The binder covered a patch of strands and loops on 6-carboxy-5,6,7,8-tetrahydropterin synthase from Leptospiraceae, a surface that mixes histidines and acidic side chains with nonpolar ones.

Target sequence: MFFREAGKFYIRIEERFESSHFLYKYFPDGSDEPIHGHSFKVEVYLSGKKNIGEDGISFDFLTSKKRLRALVAELDHILINEHSDFKKTNPTSENLARWFYSGLKESVHGAEGKVERIVIHEGPENLAFFEPAQG

The starting design was an 84-residue minibinder: RTYAEIFGFDSPESARVTIQQVARRIKDPAIAAEMKELGLDLKGMSNAEAREIMEAASDEIVGKAAELLGKHRDELKVAFGPYR

The two are predicted to dock like this:
Amino acid sequence: MFFREAGKFYIRIEERFESSHFLYKYFPDGSDEPIHGHSFKVEVYLSGKKNIGEDGISFDFLTSKKRLRALVAELDHILINEHSDFKKTNPTSENLARWFYSGLKESVHGAEGKVERIVIHEGPENLAFFEPAQG
Amino acid sequence: RTYAEIFGFDSPESARVTIQQVARRIKDPAIAAEMKELGLDLKGMSNAEAREIMEAASDEIVGKAAELLGKHRDELKVAFGPYR
């Protein structure tokens, strides 16, 4: 009975990290924020096969989880502004979401999946998310 | 009553990473000497070396470091409160 329900499968993977940043030219007078830290969480929403086979798997997320951990390791416990990709780009939650998308898409899309959404939590109360444009 | 709660960090770990990055970049010799008295002489260290020291530090020492750096927040341009 339930095997015949129509729909789309989504998979979520996530990682947490602790890091620091500042936003340059954030204040109205053009001055930078001071250095400060946040507890971050990155969530990745994936989709895969429309019709799952005998193994019952729409997308095998283990490779994507490993890639996500590698990307997190680049940002964990650093000053993100000093990472080469953020020297001229404010490390906002919005830009972090796009950064993770860019770092994940080749491994996910090459494995017959799609990255549907990246969510960056900045502390316990605030988040930004990124959904790639449909081609 | 954790030092993270007192100083407005998301967590004890976010406080430790803030202290790590600020202490690595202290230019004022007097402030650096105060941090050295706490066992947190991180000035000029690599990120990995500084992280190991911060991981080994007790919560009591980290709380004292947060208080010390907070007293010098304007000079150090560091924040222990809500910032974007």

Its helix 2 lay across the target's strands and the loop from D76 to L79, which helix 4 also reached. Its C-terminal loop ran along target residues E33 to H38. Every structure and binding effect described here was predicted by computation, not measured.

The first step, R to Y at position 51 in helix 4, lowered predicted affinity. The arginine had formed a salt bridge with target D76 and a hydrogen bond with H77, whereas tyrosine kept only the packing against H77. Losing the positive charge beside the aspartate probably contributed, and the starting design remained the running best.

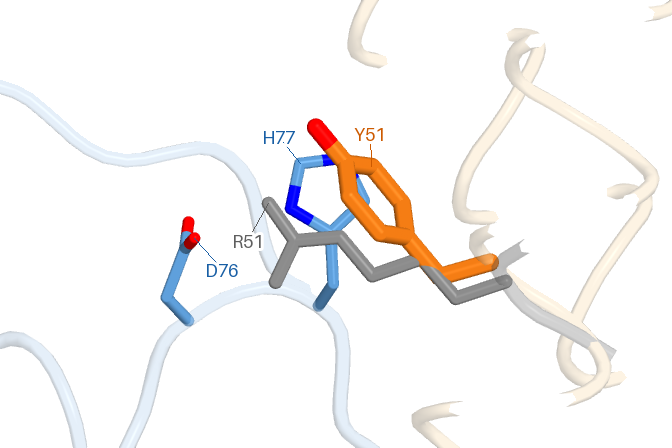
R to Y at position 51 beside target D76 and H77, with the old side chain gray, the new one orange and target residues blue. The close-ups each come from a single predicted structure, whose polar contacts are dashed; the text follows the consensus of the predictions, so the two can differ.

The next step combined V to I at position 17, Q to L at position 21 and V to G at position 78, and came out far behind in the prediction. In helix 2, V17 had rested against target E18, S19 and H77, and Q21 had hydrogen-bonded to the H77 backbone. The variant could not be placed reliably, so its contacts offered no explanation.

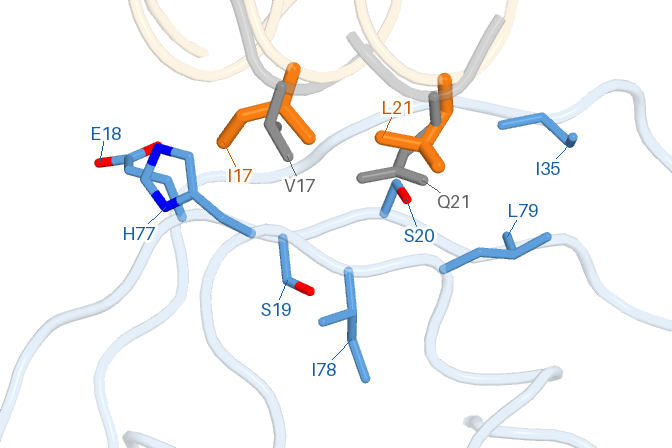
V to I at position 17 and Q to L at position 21, near target S19 and H77.

With Q to Y at position 21 and V to T at position 78, predicted binding was much weaker. The glutamine had packed against target I78 and L79, while the valine only grazed P34 and I35. An aromatic ring may have been too bulky at position 21, but no dependable complex emerged to show it.

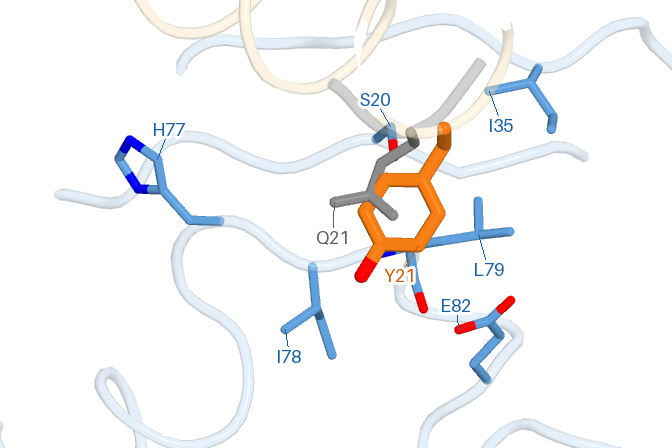
Q to Y at position 21, near target H77, I78 and L79.

Mutating Q to F at position 20, Q to T at position 21 and A to I at position 79 decreased predicted affinity sharply. Both glutamines' hydrogen bonds to the backbone of target H77 disappeared, as did the backbone bond from position 79 to target I35. Binder F20 found no lasting partner, and a new bond from T21 to target S20 evidently did not compensate.

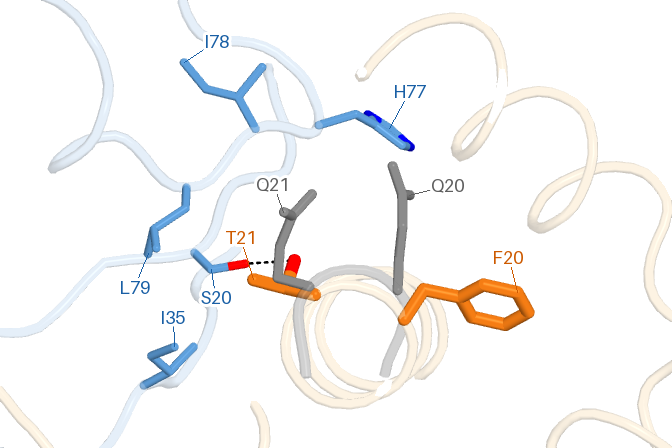
Q to F at position 20 and Q to T at position 21, near target S20 and H77.

A design with T to F at position 18 and Q to F at position 21 was far inferior by the score. Both rings lay against target I35, but the hydrogen bonds to the backbone of target G37 and H77 were gone. Binder S11 and S14 also lost their bonds to target E18, suggesting that the rings disturbed the seating of helix 2.

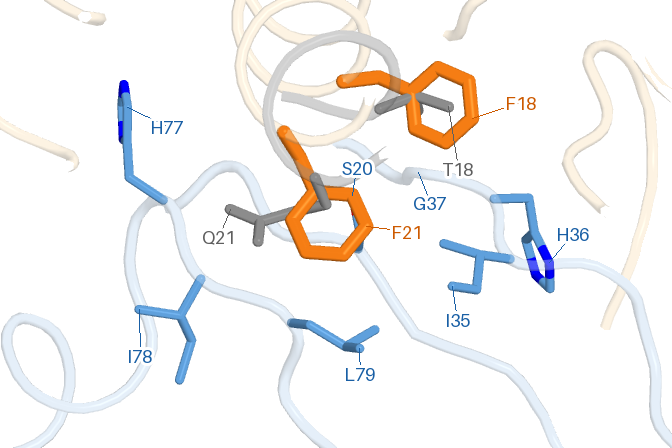
T to F at position 18 and Q to F at position 21, near target I35, G37 and H77.

Changing R to K at position 25 in helix 2 weakened predicted binding. Like arginine, lysine touched target L79 and paired with E82, so charge alone did not explain the result. The cost may have arisen elsewhere, since binder Q21 and N47 lost hydrogen bonds to the target's H77 backbone.

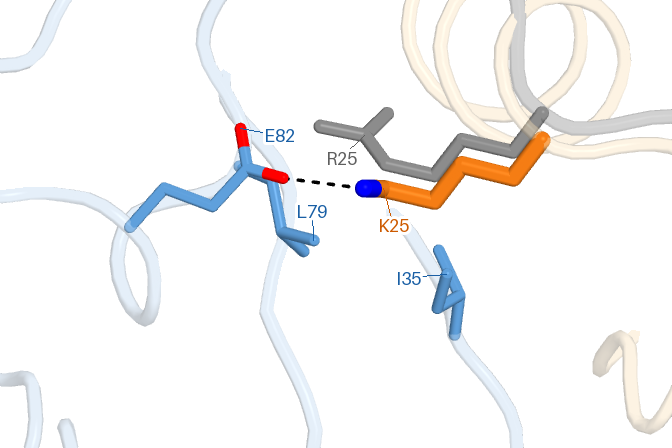
R to K at position 25, near target L79 and E82.

Together, T to Y at position 18, A to G at position 79 and Y to D at position 83 left predicted affinity about the same. The binder shifted, with Y18 meeting target I35 and G79 losing steady contact. D83 exchanged the tyrosine's packing for a salt bridge to target K87. Gains and losses may have cancelled, and the mutations were not kept.

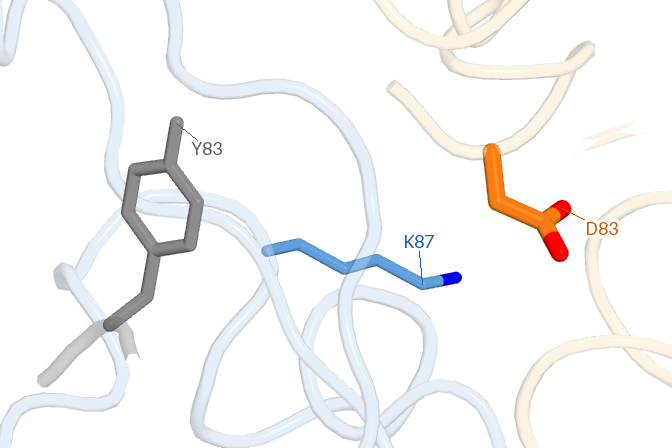
Y to D at position 83 near target K87, with the old binder laid onto the new pose.

On its own, A to Q at position 79 came out roughly level in the prediction. The glutamine only brushed target P34 and lacked alanine's backbone bond to I35, which suggested that this bond was dispensable. The starting design was still the running best.

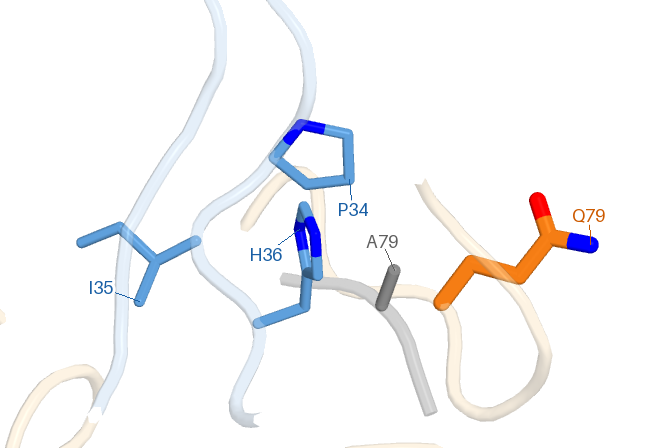
A to Q at position 79, near target P34, I35 and H36.

Pairing A to G at position 79 with R to K at position 84 increased predicted affinity. Glycine kept the backbone bond to target I35 but stopped packing against P34. Lysine still lay against target L23 and Y26, without arginine's salt bridge to E94. These losses did not explain the gain, and neither mutation could be credited alone. Both entered the running best.

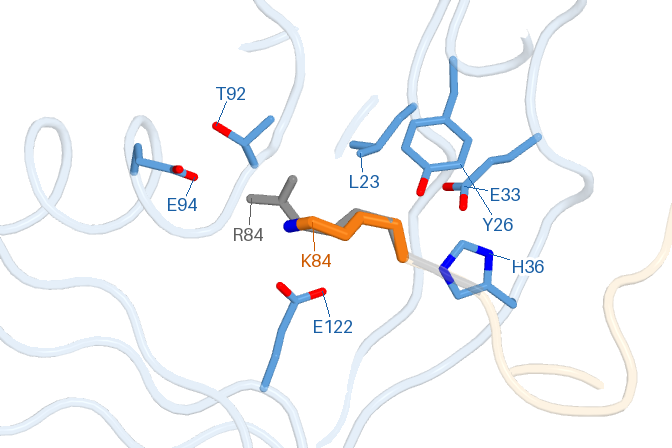
R to K at position 84, near target L23, Y26 and E94.

On that new background, R to S at position 51 and K to I at position 77 made predicted binding much weaker. Serine lost the contacts with target D76 and H77, presumably being too short to reach them. In the binder's terminal loop, I77 lacked the lysine's backbone bond to target I35. Either loss could have mattered, though the first echoed the result with tyrosine at position 51.

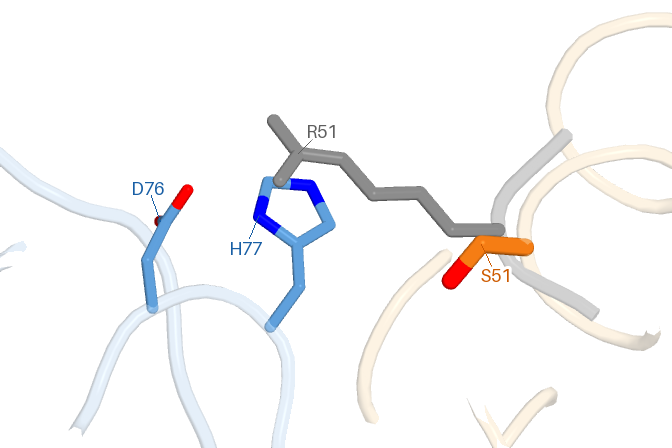
R to S at position 51, near target D76 and H77.

Predicted affinity was lower after V to T at position 17. Threonine has nearly the shape of valine and touched the same target residues, S19 and H77. It replaces a methyl group with a hydroxyl, so the likely cost was placing a polar group in a packed site without a hydrogen-bond partner.

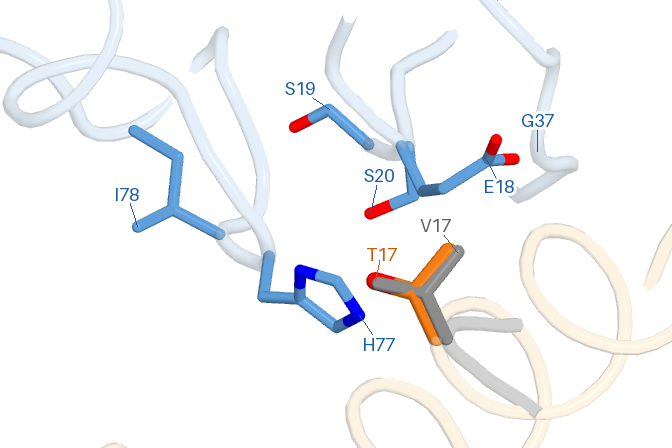
V to T at position 17, near target S19 and H77.

The combination of V to T at position 17, Q to L at position 21 and Y to F at position 83 fell far behind the running best in the prediction. Leucine could not supply glutamine's side-chain hydrogen bond, while phenylalanine preserved the ring that had lain against target F27, E33, P34 and H36. The binder's placement was too uncertain to apportion the loss.

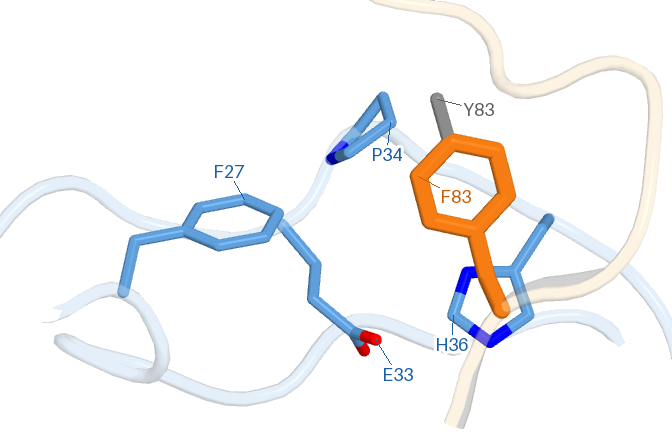
Y to F at position 83, near target F27, E33, P34 and H36.

Introducing E to R at position 13 and G to I at position 79 gave a design inferior by the score. In helix 2, R13 gained a salt bridge to target E18 but lost the glutamate's contacts with H77, while I79 added packing against target P34 and H36. Binder S11 and S14 stopped bonding to E18, perhaps because the arginine competed for it.

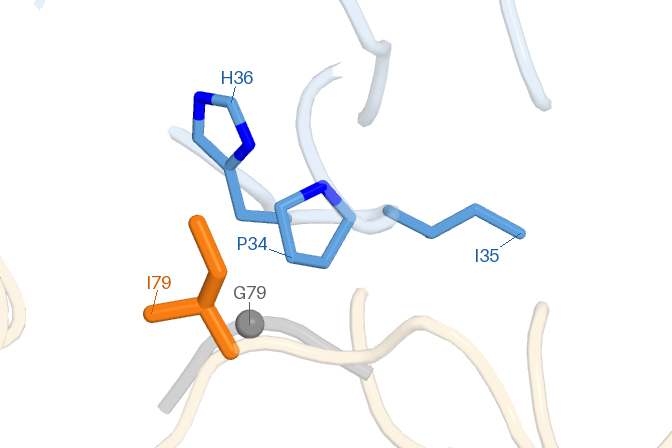
G to I at position 79, near target P34, I35 and H36.

After V to G at position 17, predicted affinity decreased greatly. The packing against target S19 and H77 all but vanished, and binder Q20 lost its bond to the H77 backbone. Glycine also tends to destabilize helices. Taken with the threonine result, this suggested that the site needed both volume and nonpolar character.

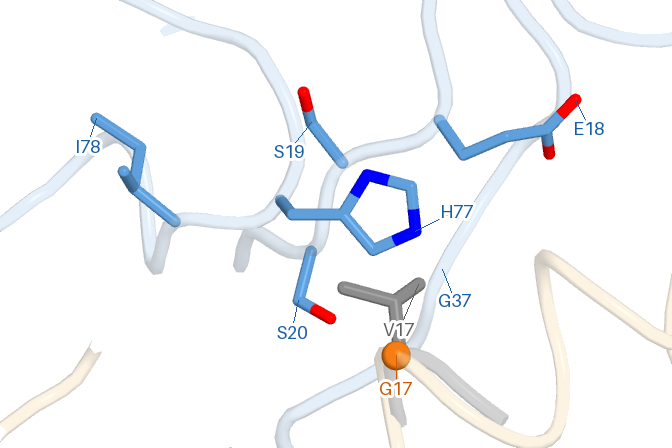
V to G at position 17, near target S19, S20 and H77.

The single mutation Q to S at position 21 came out ahead in the prediction and joined the running best. Serine gave up glutamine's contacts with target H77, I78 and L79 and hydrogen-bonded to target S20, while binder R24 gained a salt bridge to E82. A small polar residue may have let helix 2 settle more favorably. Threonine had made the same bond to S20, but its extra methyl group or its companion mutations may have outweighed the benefit.

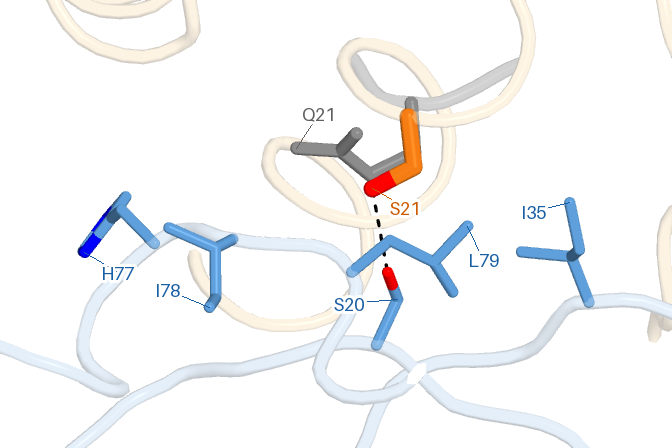
Q to S at position 21, near target S20, H77, I78 and L79.

With E to A at position 37, G to Y at position 70 and K to R at position 84, predicted binding was stronger, and all three were kept. Positions 37 and 70, in helices 3 and 5, had no persistent target contact before or after. The restored arginine traded a salt bridge that lysine had by then formed with target E122 for one with E94, and its backbone again bonded to target H21. That may have helped, but indirect effects of the other mutations could not be excluded.

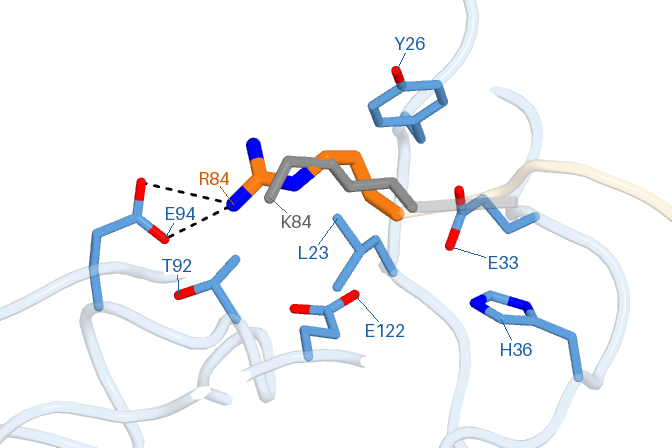
K to R at position 84, near target L23, Y26, E94 and E122.

This design was the best overall, with far higher predicted affinity than the start. It differed from the start by A37, S21, Y70 and G79.

Final sequence: RTYAEIFGFDSPESARVTIQSVARRIKDPAIAAEMKALGLDLKGMSNAEAREIMEAASDEIVGKAAELLYKHRDELKVGFGPYR

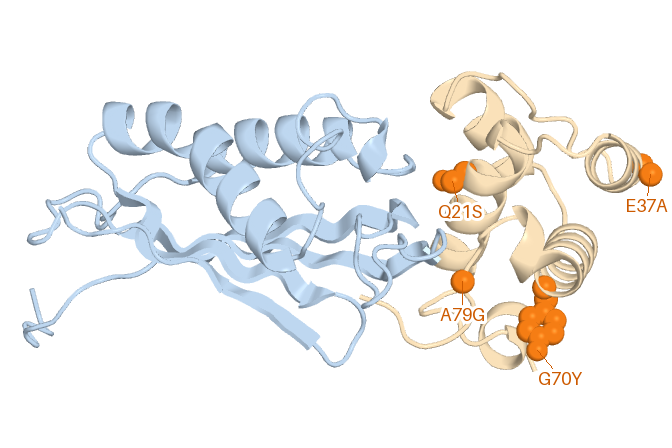
The final complex, with the target pale blue, the binder pale orange and side chains that differ from the start as orange spheres.

For this target, the predictions favored a binder helix with nonpolar valine at position 17 against target S19 and H77, and small, polar serine at position 21 facing target S20. They preferred arginine to lysine at position 25, beside target E82, and to tyrosine at position 51, beside target D76 and H77. Binder D10, S11, T18 and Q20 supplied further hydrogen bonds, though none was tested alone.

In the binder's terminal loop, the favored design held target I35 through the backbone of K77 and G79, and packed Y83 and R84 against the neighboring surface. The evidence for particular side chains was looser there, since position 79 tolerated glutamine and both lysine and arginine at position 84 appeared in improved designs. The predictions argued against making position 17 polar or removing its side chain, and against losing the charge at position 51. Leucine and aromatic residues at position 21 were also disfavored, although they were only tried alongside other mutations.